# Tuning a minibinder against the UPF0235 protein D0544_06610

An arginine sits on a strand of D0544_06610, a UPF0235 protein from Oceanospirillales, with two more arginines for company. Beside this positively charged cluster lies a greasier patch built from isoleucine, phenylalanine and alanine. This is our target site, and the binder is a helical miniprotein of 79 residues. Nothing here is measured in an experiment: the structures and the effects on binding are all computed.

Target sequence: MDQPLPFAWQDNRLILSLLLQPKASANRFCDLKEGRIKVQIKAPPVDGKANSELITFLAKQFRTPKGAVFLISGESSRRKRVAIESPKCLPEPLLRLGLAAPE

Starting binder: QSLVDRIEEILKELDSPEAGQIFRFYYSRASDAQRKLLEEAADKLADKLRSIAERRKKKGASDDDLLDEMHDAILAALQ

Predicted complex (target, then binder):
Amino acid sequence: MDQPLPFAWQDNRLILSLLLQPKASANRFCDLKEGRIKVQIKAPPVDGKANSELITFLAKQFRTPKGAVFLISGESSRRKRVAIESPKCLPEPLLRLGLAAPE
Amino acid sequence: QSLVDRIEEILKELDSPEAGQIFRFYYSRASDAQRKLLEEAADKLADKLRSIAERRKKKGASDDDLLDEMHDAILAALQ
Repeated sequence: MDQPLPFAWQDNRLILSLLLQPKASANRFCDLKEGRIKVQIKAPPVDGKANSELITFLAKQFRTPKGAVFLISGESSRRKRVAIESPKCLPEPLLRLGLAAPE
Repeated sequence: QSLVDRIEEILKELDSPEAGQIFRFYYSRASDAQRKLLEEAADKLADKLRSIAERRKKKGASDDDLLDEMHDAILAALQ
């Protein structure tokens, strides 16, 4: 294990480390890659469109408002860090990757 | 000099606006207890960020690598 886990909790805030794959056929969580959660996004790699689609996808998956999803870093990069404030559920694909509720 | 001023000076030398955004995201949302943890780790965090900056100048490391290391250093200080 040479890299930190791709998710961390700060109180009720979930921090995700993502590797974005734009121009995909569907929005989905994939396996870990480079110590990050690989995420396929339908939108083209124009940063504004892919970032907006990612935020919408995450909000839906965690059952939160879009305003509860924050792009911490990676506005112009496929390596993104995202915060989810008080997610209402944890998506099954991430549970399979080892995500658990905060202690 | 406050923790914010110290870190912002280092971040200006890094010439990375996104590194500043990462720090401000965590600091602005930090509880009183979390701010105390950051203050207690302030010297250690500043030294870590300077070390990252020097490696970037010397090796020309990518912004992605710098942002990853900075993010991890801040999270470690909050735990």

In the starting model, binder helix 2 lays I22, F25 and Y26 around target I72, while its E18 and Q21 hydrogen-bond to the target backbone. Binder helix 4 turns D64, D65, D68 and D72 toward the target's three arginines, R36, R79 and R81. Every mutation is in the binder, and each mutant is built on and compared with the current lead, the best design so far.

Mutant 1. What does D65T do? Prediction: the mutation is predicted to be neutral. On helix 4, binder D65 forms a salt bridge with target R79, whereas threonine makes no lasting contact. The bridge seems dispensable, perhaps because binder D68 also pairs with that arginine.

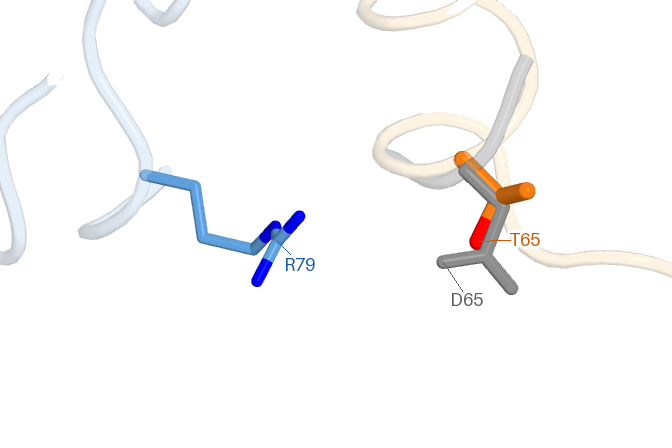
D65T beside target R79, with the old side chain in gray, the new one in orange and the target in blue. Each close-up shows one of several predicted models, with close polar atoms joined by dashes; the description keeps to bonds found in a majority of the models.

Mutant 2. How does F25E fare? Prediction: it is predicted to be strongly deleterious. Binder F25, on helix 2, rests against target R13, F70, I72 and A83. With glutamate there, the binder cannot be placed reliably. A carboxylate might seem a good partner for target R13, but the patch is mostly nonpolar, and burying a charge is probably too costly.

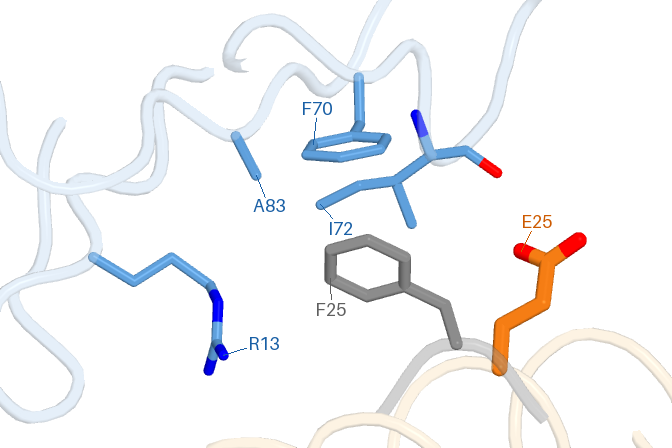
F25E overlaid on the current lead's pose, with target R13, F70, I72 and A83.

Mutant 3. What about D65Y? Prediction: this swap is predicted to be neutral. Tyrosine lies against target R79 in place of the salt bridge, and the contacts of binder Y26 and H71 rearrange. Two very different uncharged residues now pass at position 65, suggesting a permissive spot.

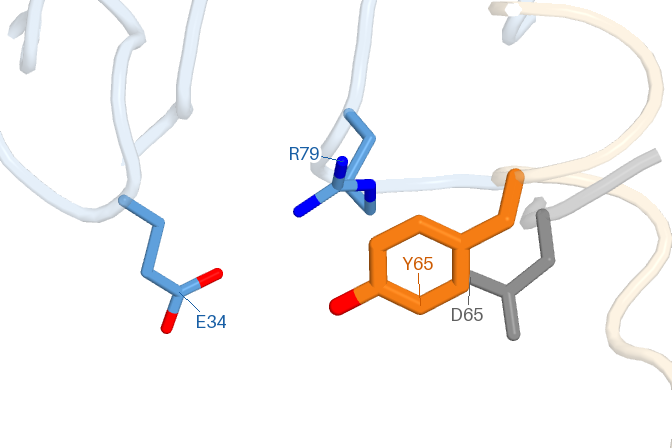
D65Y with target E34 and R79.

Mutant 4. Does F25W change anything? Prediction: tryptophan is predicted to be neutral here. It keeps the phenylalanine's partners and also reaches target I15. Elsewhere, binder H71 moves its hydrogen bond from target R81 to S73. The patch apparently has room for a larger aromatic ring without rewarding it.

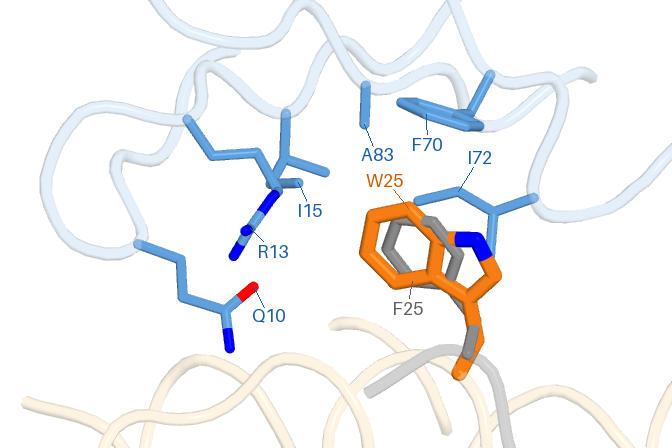
F25W among target Q10, R13, I15, F70, I72 and A83.

Mutant 5. What happens with D64F? Prediction: the effect is predicted to be strongly deleterious. Binder D64, on helix 4, hydrogen-bonds to target S77 and leans on R79. Phenylalanine only rests against the serine. Losing a hydrogen-bond acceptor and a negative charge beside the arginines likely outweighs the new contacts made by binder L75 and L78.

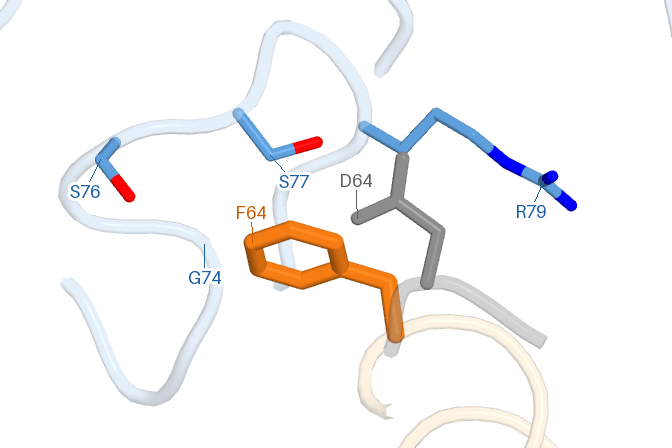
D64F with target G74, S76, S77 and R79.

Mutant 6. Where does L75T leave the design? Prediction: it is predicted to be deleterious. Binder L75, on helix 4, only grazes target A8, and threonine only grazes target Q10. Such faint contacts do not explain the result, though the loss of nonpolar surface or threonine's weaker preference for helices could contribute.

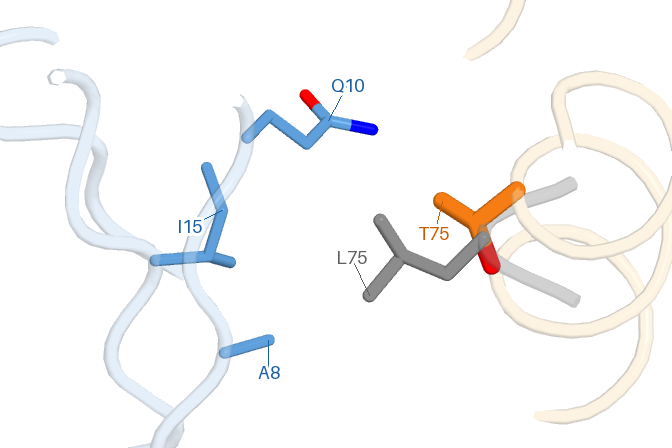
L75T near target A8, Q10 and I15.

Mutant 7. How does D64Y compare? Prediction: this mutation is predicted to be strongly deleterious. No dependable pose emerges to compare with the aspartate's hold on target S77 and R79. Both aromatics tried here fare badly, so a hydroxyl on a bulky ring seems a poor substitute for a carboxylate.

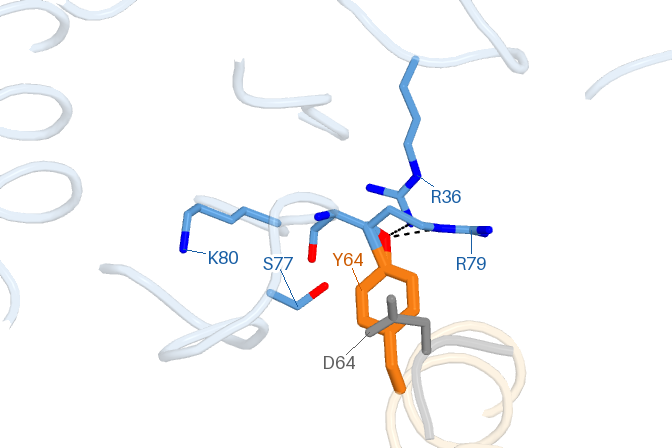
D64Y with target R36, S77, R79 and K80.

Mutant 8. What comes of E18A/Q34R/D68K? Prediction: the trio is predicted to be strongly deleterious. In the current lead, binder E18 hydrogen-bonds to the backbone of target G74 and E75, binder Q34 on helix 3 brushes target Q10 and D11, and binder D68 forms salt bridges across the arginine cluster. The mutant's placement is uncertain. Repulsion between lysine and the arginines is plausible, but cannot be separated from the other changes.

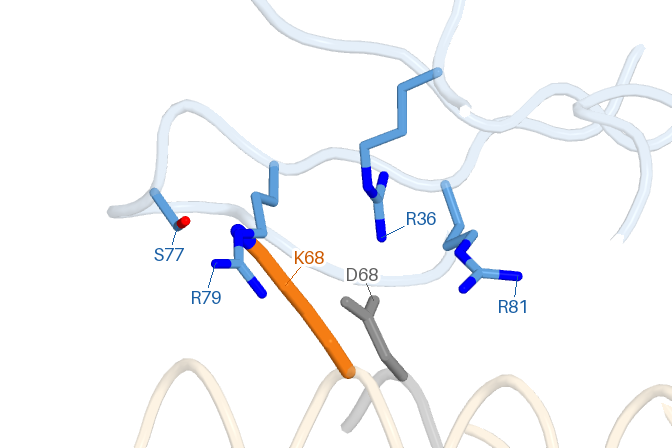
D68K overlaid on the current lead's pose, with target R36, S77, R79 and R81.

Mutant 9. And D65T/D68L/L78F? Prediction: together they are predicted to be strongly deleterious. Helix 4 gives up two acids facing the target arginines, and its L78, which skims target Q10, grows bulkier. No convincing complex results. Since D65T alone is neutral, suspicion falls on the other two mutations or on the combination.

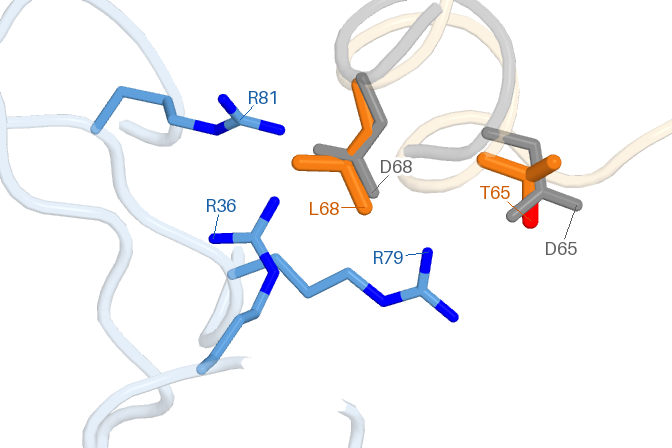
D68L and D65T overlaid on the current lead's pose, with target R36, R79 and R81.

Mutant 10. What does F25Y/R29K/D68R do? Prediction: this set is predicted to be strongly deleterious. The helix 2 changes are chemically modest, adding a hydroxyl over the nonpolar patch and exchanging one base for another beside target R13. D68R reverses a charge facing the arginine cluster. That looks the harshest change, but it is not isolated, and the pose is too uncertain to interpret.

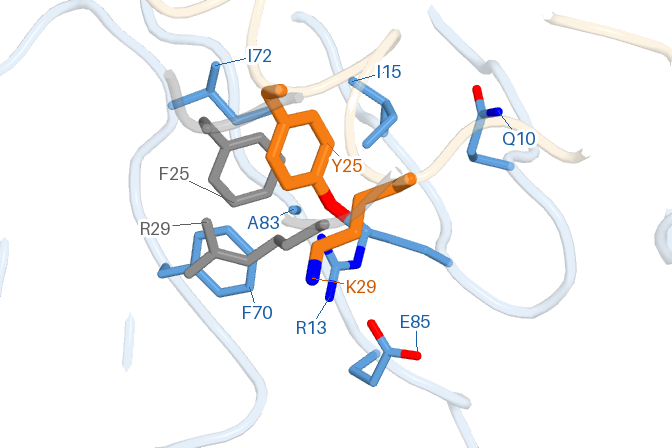
F25Y and R29K with target residues including R13, F70, I72 and E85.

Mutant 11. How does E18D/I22V/D68N turn out? Prediction: the combination is predicted to be strongly deleterious. It shortens the acid that reaches the target backbone, trims the side chain against target I72 and S73, and removes the charge at binder position 68 while roughly keeping its shape. Each change looks conservative, yet together they leave no trustworthy binding mode.

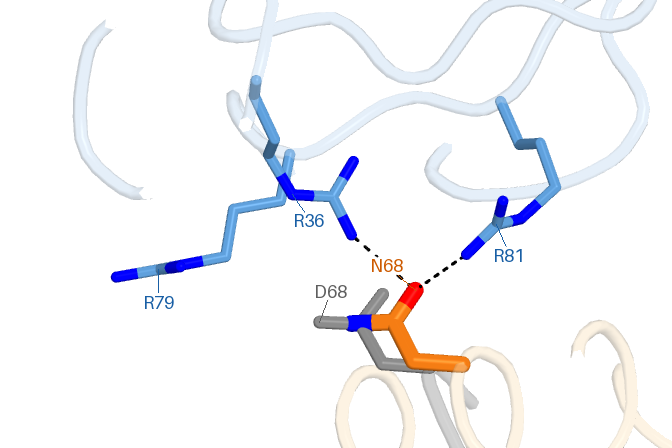
D68N with target R36, R79 and R81.

Mutant 12. What follows from Q21E/R29W/D68S? Prediction: the result is predicted to be strongly deleterious. Binder Q21 hydrogen-bonds to the backbone of target L71 and I72, and glutamate lacks its donor group. Tryptophan adds bulk beside target R13, and serine cannot form salt bridges. The modelled pose is unreliable, and any of the three could contribute.

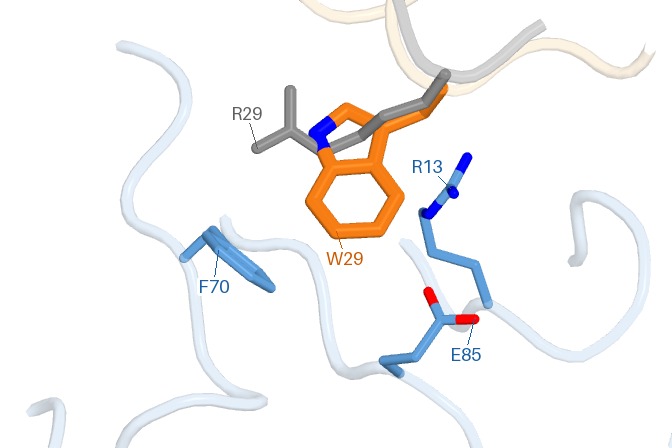
R29W with target R13, F70 and E85.

Mutant 13. What does I22V do alone? Prediction: it is predicted to be beneficial, and this mutant becomes the current lead. Isoleucine presses on target I72 and S73, while valine hardly reaches them. Binder H71 now settles against target I72 and loses its hydrogen bond to R81, and binder Y26 trades its packing on target Q10 and I72 for a backbone hydrogen bond to Q10. A smaller side chain may let the helices seat better, although the same shifts accompany the neutral D65Y and so cannot fully explain the gain.

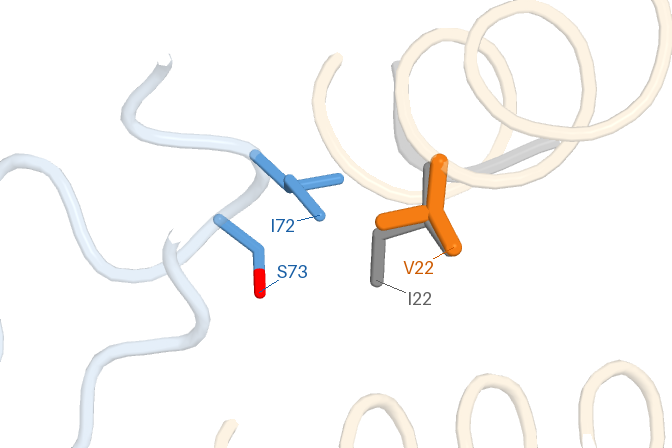
I22V beside target I72 and S73.

Mutant 14. How about D64E? Prediction: the longer acid is predicted to be neutral, and it is not carried forward. Glutamate keeps the hydrogen bond to target S77 and the contact with R79, adding a salt bridge to the latter. Set against the two aromatics, this suggests that the carboxylate matters more than its exact reach.

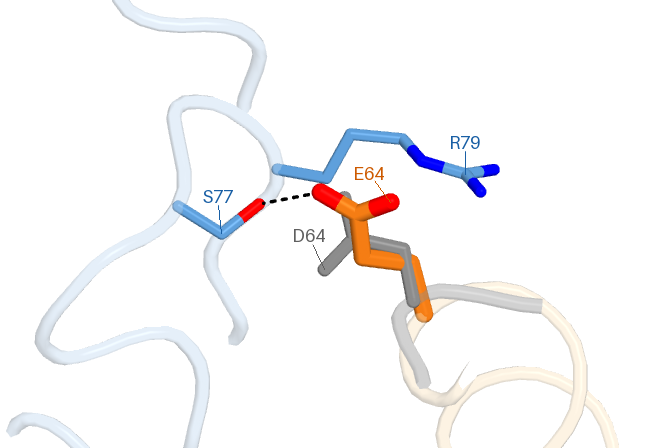
D64E with target S77 and R79.

Mutant 15. What is the effect of S16A/R35K/L45I? Prediction: these mutations are jointly predicted to be deleterious. Binder position 16 is in a loop, and 35 and 45 are on helix 3. None holds a persistent contact with the target before or after, so the interface offers no explanation.

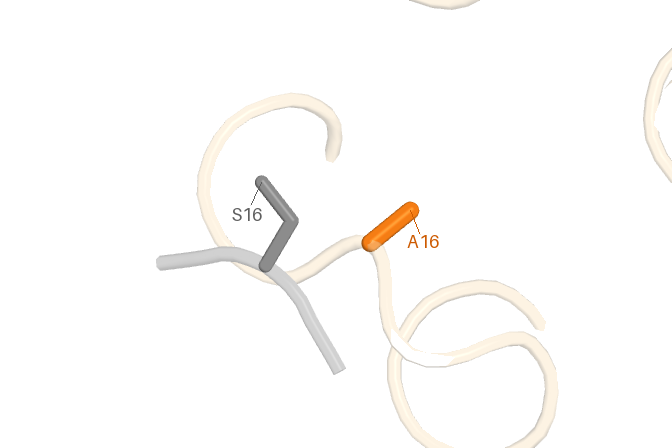
S16A, with no target residue close enough to draw.

Mutant 16. How does E18Y/S31T/L75V fare? Prediction: it is predicted to be strongly deleterious. Tyrosine lies against target E75 and S76 but lacks the glutamate's backbone hydrogen bonds, and binder Q21 loses its bond to target I72. Binder L75, which in the current lead nestles against target A8 and I15, becomes a valine that merely brushes target Q10. The loop mutation S31T drops a faint contact with target D11. Lost hydrogen bonds and lost packing may both matter.

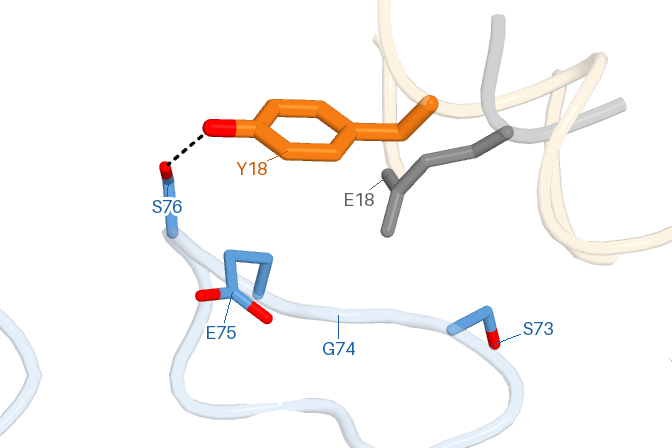
E18Y with target S73, G74, E75 and S76.

Mutant 17. What is the effect of D5E/D32E/A61L? Prediction: the set is predicted to be beneficial, and all three join I22V in the current lead. They sit on binder helix 1, helix 3 and a loop, respectively, with no sustained target contact in either version, so contacts do not account for the gain. Glutamate generally suits helices better than aspartate, which might help the fold, but no single mutation can be credited.

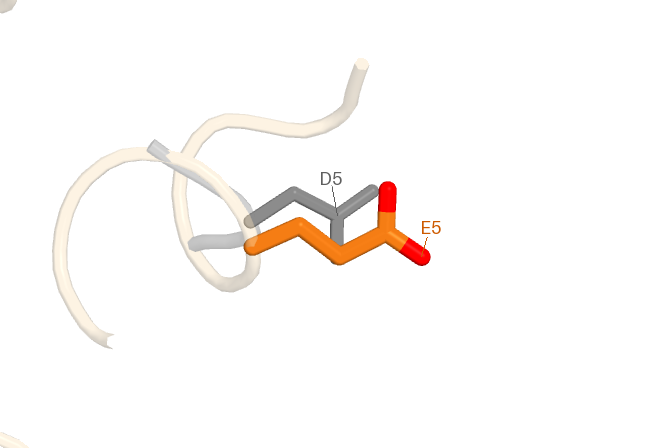
D5E, with no target residue close enough to draw.

Mutant 18. What happens with V22M? Prediction: methionine is predicted to be strongly deleterious. It sits more firmly against target I72 than valine does, but binder Q21 loses its hydrogen bond to that residue's backbone, and binder E18 comes off target S73. The longer side chain may prop helix 2 out of position, which fits the order of valine, then isoleucine, then methionine.

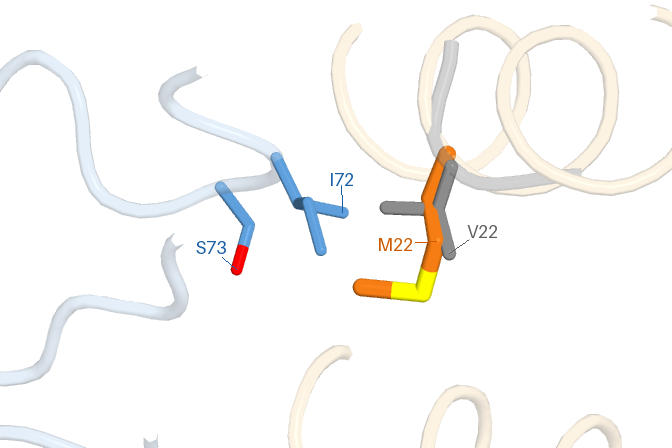
V22M beside target I72 and S73.

Mutant 19. What does D68A do? Prediction: this single mutation is predicted to be strongly deleterious. The salt bridges to target R36, R79 and R81 vanish, leaving alanine in only glancing contact with R36 and R81. This isolates binder position 68, and suggests that losing its acid could be enough to explain mutants 8 through 12.

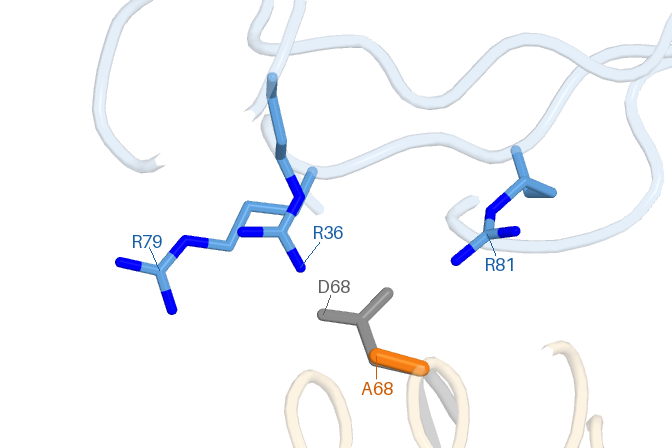
D68A with target R36, R79 and R81.

The best design overall is mutant 17, which carries D5E/I22V/D32E/A61L. Relative to the start, these mutations together are predicted to be strongly beneficial, and the interface is modelled with confidence.

Final binder: QSLVERIEEILKELDSPEAGQVFRFYYSRASEAQRKLLEEAADKLADKLRSIAERRKKKGLSDDDLLDEMHDAILAALQ

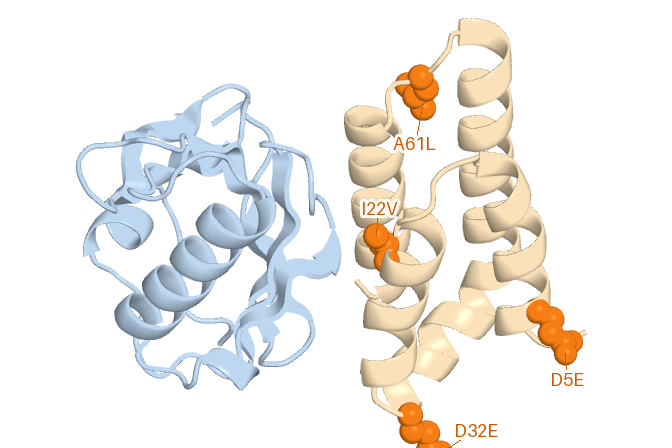
The final complex, with the target in pale blue, the binder in pale orange and the side chains that differ from the start as orange spheres.

So what does this target want? On binder helix 4, the predictions favor acids facing the arginine cluster, above all D68, which engages target R36, R79 and R81 at once. Binder position 64 takes aspartate or glutamate next to target S77, while position 65 is forgiving. Binder H71 and D72 also contact target R81, though neither is tested by mutation. At binder position 75, near target A8 and I15, leucine is preferred to threonine.

On helix 2, the predictions favor phenylalanine or tryptophan at position 25, over target F70, I72 and A83, and a compact valine at 22. Binder E18 and Q21 seem worth keeping for their hydrogen bonds to the target backbone, although they are changed only in combinations. The changes the predictions warn against are removing the acid at 68, placing an aromatic ring at 64, burying an acid at 25 and lengthening the side chain at 22.